Designing a minibinder against a NifU N-terminal domain protein

An exposed phenylalanine, the second of an adjacent pair at the end of a helix, is the landmark of this binding site. It belongs to the target, the NIF system FeS cluster assembly NifU N-terminal domain-containing protein. Nothing here is measured: all structures and outcomes are computed predictions.

Target sequence: MEEYSAKVMEHFFNPRNVGTMDDADGIGEVGNPRCGDIMRMYIKVKEDKITDIKFQTFGCGAAVATSSMVTEMVKGKDLDEALKITNKEVAEALDGLPPVKMHCSNLAEAGIKAAIDDYRKKNESKE

Starting binder, 67 residues: SLRLLAEALLDMPRESQRRLARARLRGDRRRARRVIADFVDEAARELGISESDAEYVIDRYVEIQFQ

A model of the two together, with the target as the first chain:
């Protein structure tokens, strides 16, 4: 049985930013529905900053805790700053994460990138 | 205790995770709860943890999955 930090347990049982967003400016979905490993990110963007973010994740419990932490870390950031936040930084903010669980948390990073890419593509279309 | 059961959920086997994900994608809360309960009840039995603690963890994780 893996040993998890108190912060991992807190963010697992009391996750921040879980849900959907009806008026999202960008939506990213990554993973494979057949494998059950899905991450969906919703962002609001104003003046190139993430002003609000929501996530839904399916399957991996570690993805709940890591998505809770990373969505708090990117809120308020410029889009390019948000893209630079790494899984290592997220794990450090959670006071550690077992190495075997790092791949379960990769979806949050990919989901944020996909949401930002979606926003940017939509804005190009609206020009 | 509640922590040990939560740790077991974080280590849920991949096949159980897939079943949970499929139930959630279908909006099938009842099936999702069954997948979670089957796993948590087994873990609680192996760890000597009460049925009431198992029930709390099951209910909480179902709530998280359907927020």
């Amino acid at each position: 049985m893996e040993e998890y930090s108190a912060k991992v347990m807190e963010h697992f049982f009391n996750p921040r930013n879980v849900g959907t967003m009806d008026d999202a400016d960008g939506i990213g979905e990554v993973g494979n529905p057949r494998c059950g490993d899905i991450m969906r990110m919703y962002i609001k963007v104003k003046e190139d900053k993430i002003t609000d973010i929501k996530f839904q994740t399916f399957g991996c419990g570690a993805a709940v805790a890591t998505s809770s932490m990373v969505t708090e870390m990117v809120k308020g950031k410029d889009l390019d700053e948000a893209l630079k936040i790494t899984n290592k930084e997220v794990a450090e903010a959670l006071d550690g994460l077992p190495p075997v669980k790092m791949h379960c948390s990769n979806l949050a990073e990919a989901g944020i990138k996909a949401a930002i890419d979606d926003y940017r593509k939509k804005n190009e279309s609206k020009e | 205790s509640l922590r040990l059961l939560a740790e077991a959920l974080l280590d849920m086997p991949r096949e159980s995770q897939r079943r949970l994900a499929r139930a959630r994608l279908r909006g099938d809360r009842r099936r999702a709860r069954r997948v979670i309960a089957d796993f948590v009840d087994e873990a609680a039995r192996e760890l000597g943890i009460s049925e009431s603690d198992a029930e709390y963890v099951i209910d909480r994780y179902v709530e998280i999955q359907f927020q």

The binder's helix 1 lies against target Y4, M9 and F12, helix 2 covers target I38 and F58, and helix 4 meets target F12, F13 and P15. Each variant is built on the best design so far.

The first mutation is A to R at position 21, where the helix 2 alanine touches target G36 and F58. This variant is predicted to engage the target more strongly than the starting design, and it is kept. The arginine retains both contacts, hydrogen bonds to the backbone of target C35 and G36, and forms a salt bridge with D37. That probably outweighs the contacts lost elsewhere.

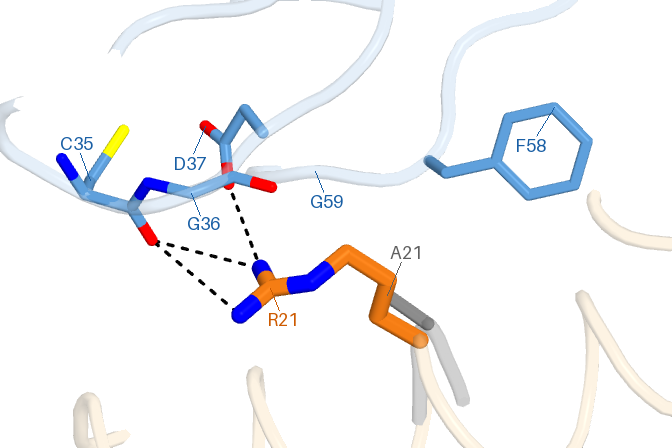
A to R at position 21, with the old side chain gray, the new one orange, and target residues including C35, G36, D37 and F58 blue. In every panel, a dashed line is a polar contact in that particular model; only those that persist from model to model count as bonds in the text.

Next is L to N at position 10, a helix 1 leucine nestled among target Y4, M9, F12, G61 and A62. The variant should bind far less tightly than the best design so far. It cannot be placed reliably on the target, plausibly because burying a polar amide in this greasy pocket is costly.

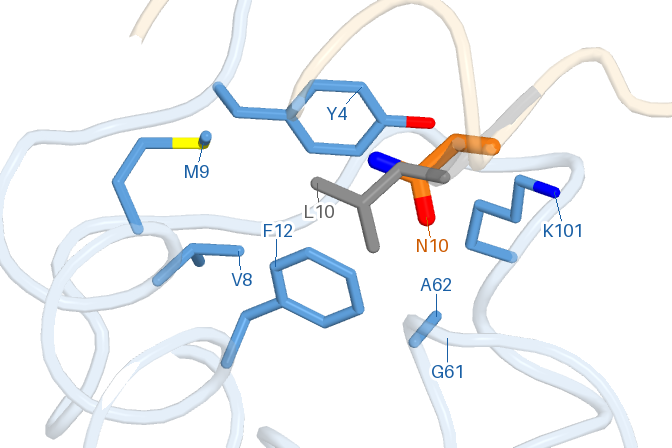
L to N at position 10, overlaid on the earlier pose near target Y4, M9 and F12.

Helix 4 then takes V to N at position 57, Y to L at 61 and I to R at 64. The original residues together cover target F12, F13 and P15. The modelled complex shows severely impaired binding. No dependable pose emerges, so disruption of a hydrophobic face is only an inference, and no single mutation can be blamed.

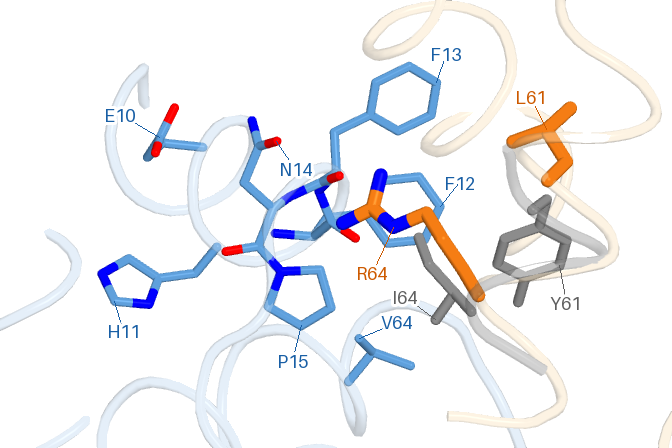
I to R at position 64 and Y to L at 61, overlaid on the earlier pose near target F12, F13 and P15.

Another variant combines L to K at position 4, L to A at 10 and L to Y at 25. Binder L4 has no lasting target contact, L10 fills its pocket, and L25 rests on target I38 and F58. Predicted engagement is far weaker, and the binder's placement is uncertain. An underfilled pocket at position 10 is one likely contributor.

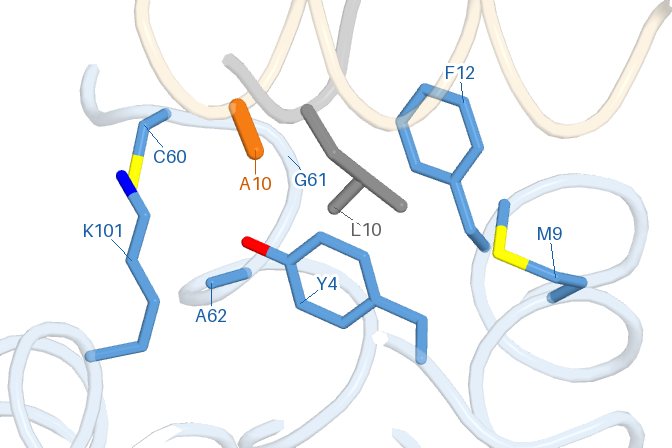
L to A at position 10, with target Y4, M9 and F12.

L to F at position 4 comes with R to S at 60. Only the arginine has a steady partner, lying against target F13 and hydrogen bonding to its backbone. This variant should bind much less tightly. There is no trustworthy pose to inspect. Serine is probably too short to replace the arginine, though position 4 may also matter.

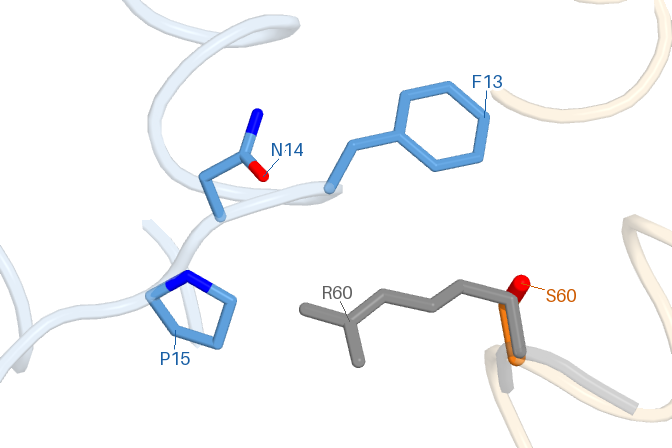
R to S at position 60, with target F13, N14 and P15.

Now come A to M at position 6, E to Q at 7 and R to L at 21. Binder A6 touches target F12 and F13, E7 touches target M9, and R21 bonds to target C35, G36 and D37. Following these mutations, computed binding is impaired. The methionine trades target F12 for M9, the glutamine reaches the target E2 backbone, and the leucine only packs. Losing the arginine's polar bonds may be the main cost.

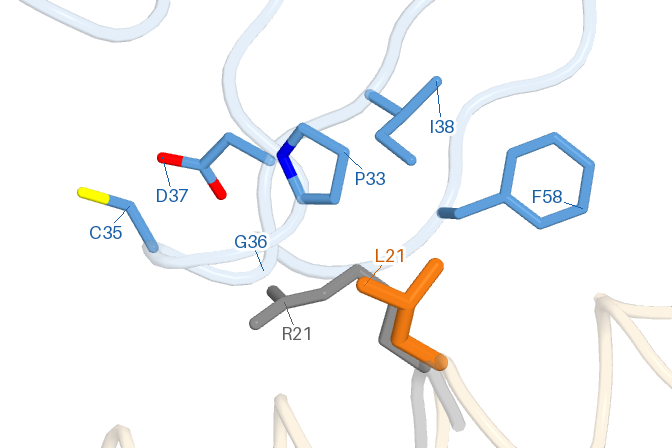
R to L at position 21, with target G36, D37, I38 and F58.

E to Q at position 7, beside target M9, returns with Q to R at 65, a helix 4 site with no steady contact. The pair is predicted to engage the target more strongly, and both carry forward. Binder Q7 hydrogen bonds to the target E2 backbone, while R65 bonds to the backbone of target T57 and G59 and leans on V64. Either new anchor could explain the gain.

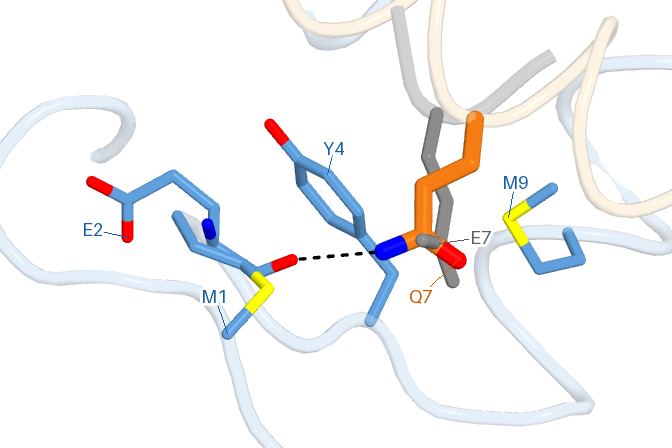
E to Q at position 7, with target M1, E2, Y4 and M9.

Helix 2 receives Q to E at position 17 and R to L at 24. The glutamine touches target C60, and the arginine contacts target F58 and bonds to the T57 backbone. This variant should bind more tightly, and it becomes the best design so far. Both packing contacts survive, the T57 bond goes, and binder D11 gains a bond to the target E2 backbone. Leucine may suit the aromatic ring, but the contacts do not clearly explain the gain.

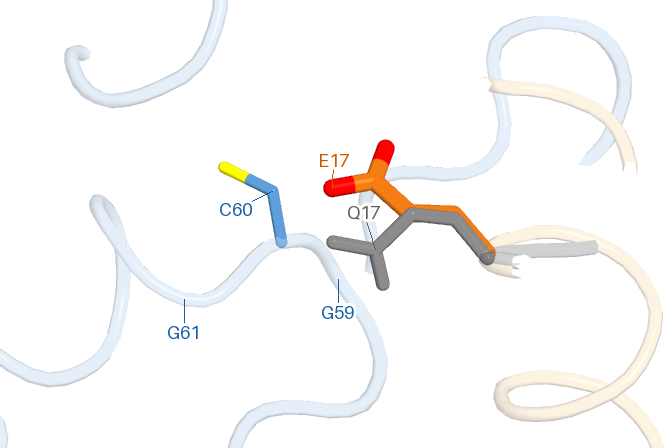
Q to E at position 17, with target G59, C60 and G61.

D to W at position 11 is paired with I to L at 64. The aspartate hydrogen bonds to target E2 and Y4, and the isoleucine sits on target F13 and P15. The predicted complex shows greatly impaired binding. Tryptophan spreads onto target P98, V100 and K101 but gives up the Y4 bond, while leucine adds target V64. Extra contact need not mean a better fit, and the cause remains unclear.

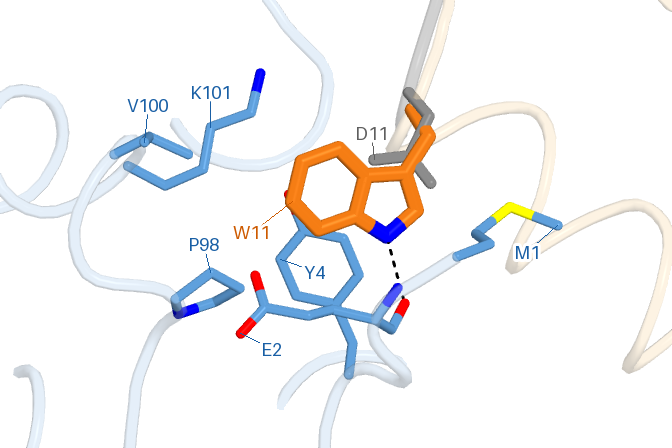
D to W at position 11, with target E2, Y4, P98, V100 and K101.

Q to L at position 7 and D to Y at 11 replace residues that both bond to the target E2 backbone. The variant is expected to engage less strongly. The leucine touches target M9 and the tyrosine target M1 and Y4, without hydrogen bonds, suggesting that the target's N-terminus prefers polar partners.

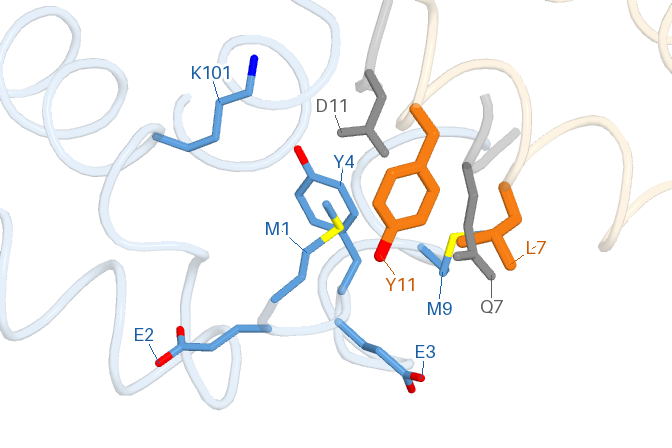
D to Y at position 11 and Q to L at 7, with target M1, E2, Y4 and M9.

L to E at position 25 and R to Q at 65 alter the leucine on target I38 and F58 and the arginine bonded to target T57 and G59. The result should bind far less tightly. Both replacements merely graze the target. A carboxylate probably suits the hydrophobic patch poorly, and the shorter glutamine loses the backbone bonds.

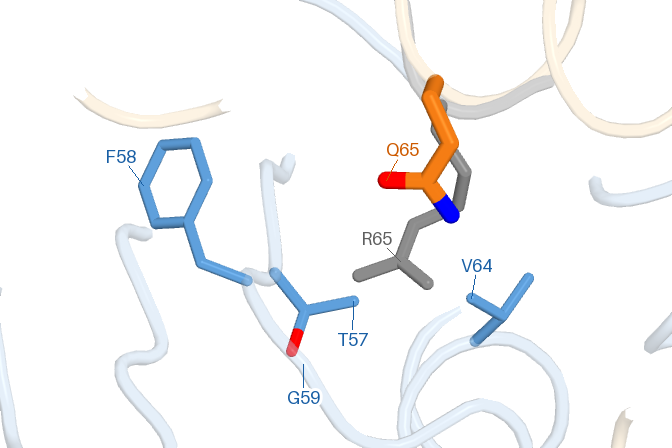
R to Q at position 65, with target T57, G59 and V64.

L to R at position 24, beside target F58, accompanies I to S at 64, beside target F13 and P15. Following these mutations, modelled binding is sharply impaired. The arginine regains its bond to target T57, but serine loses target F13, and binder R65 lets go of target T57 and G59. Since earlier designs tolerate R24, the small polar serine is the likelier cause.

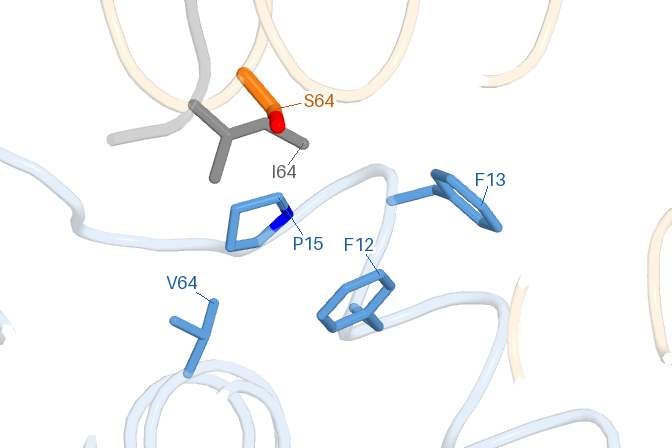
I to S at position 64, with target F12, F13 and P15.

L to Y at position 10 changes only the leucine among target Y4, M9 and F12. Predicted engagement is weaker than for the best design so far. Tyrosine keeps the pocket contacts and adds packing against target V8 and K101, but binder A6 loses target F12 and binder D11 loses target E2. The larger ring may nudge helix 1 out of place.

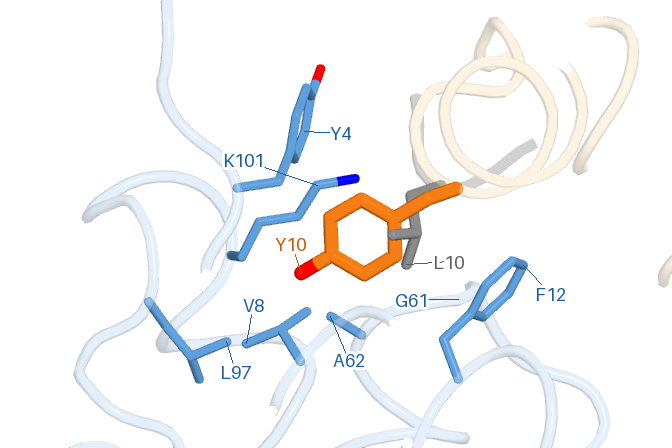
L to Y at position 10, with target Y4, V8, F12 and K101.

L to V at position 9 and R to W at 60 change residues touching target F12 and F13, respectively. This variant should bind much less tightly. Both contacts persist, as does the bond to the F13 backbone, but binder V57 and I64 lose hold of that phenylalanine. The bulky indole may crowd out its neighbours, although the valine could contribute.

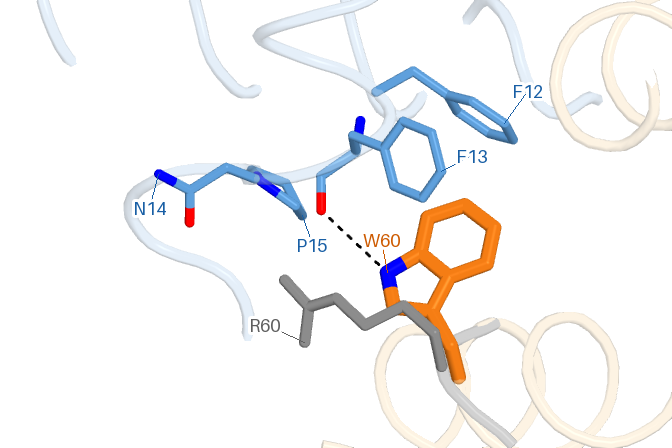
R to W at position 60, with target F12, F13 and P15.

Q to Y at position 7 replaces the glutamine bonded to target E2, and L to W at 25 replaces the leucine on target I38 and F58. The computed complex shows impaired binding. Tyrosine lies against target Y4 and M9 without that bond, and tryptophan finds no new partners. The added bulk apparently fails to repay the lost hydrogen bond.

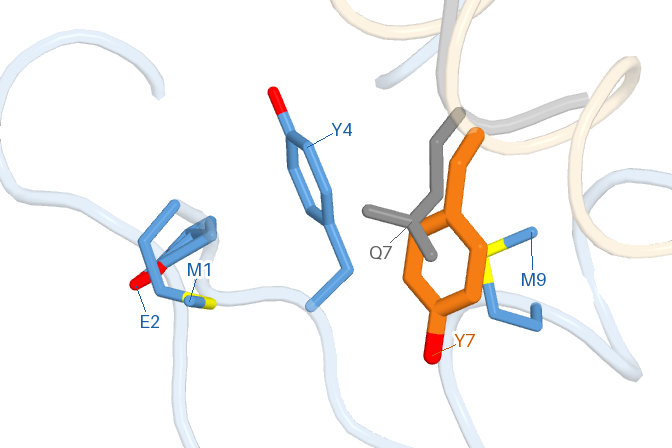
Q to Y at position 7, with target E2, Y4 and M9.

A to I at position 6 comes with D to N at 11 and D to E at 53. Binder A6 touches target F12 and F13, D11 bonds to target E2 and Y4, and D53 has no steady partner. The variant is predicted to engage more strongly, and all three are kept. Isoleucine adds target M9, asparagine keeps the E2 bond but loses Y4, and binder Q7 bonds to the target Y4 backbone. Binder E53 still makes no lasting contact. Fuller hydrophobic packing is a plausible reason, though the mutations are not tested separately.

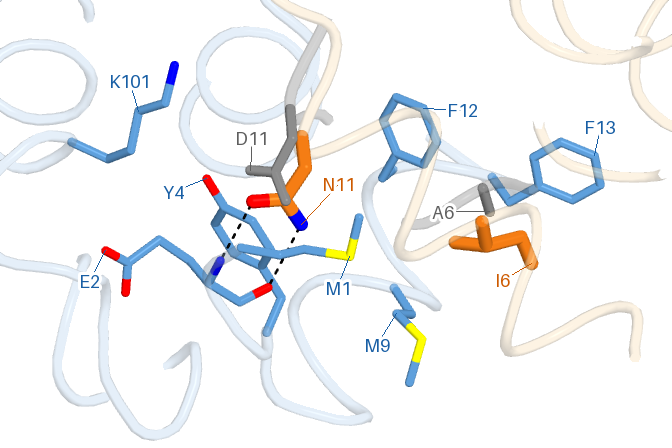
D to N at position 11 and A to I at 6, with target E2, Y4, M9, F12 and F13.

That variant is the best overall, with a confidently modelled interface and far better predicted binding than the start.

Final binder: SLRLLIQALLNMPRESERRLRRALLRGDRRRARRVIADFVDEAARELGISESEAEYVIDRYVEIRFQ

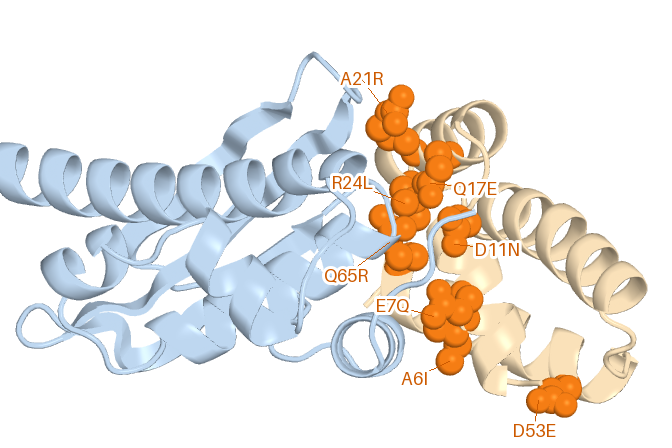
The final complex, with the target pale blue, the binder pale orange and side chains that differ from the start as orange spheres.

The predictions favor aliphatic side chains against this target's aromatic residues: binder L10 between target Y4, M9 and F12, binder I6 and I64 around target F13, and binder L24 and L25 on target F58. Around that core they favor hydrogen bonds to the target backbone, from long arginines at binder positions 21, 60 and 65 and from amides at 7 and 11. Only positions 10 and 21 are tested alone, so the other preferences are less certain. The models argue against small or polar residues at 10 and 64, a charge at 25, and bulky aromatics at 7, 10, 11, 25 and 60, even where these touch more of the target.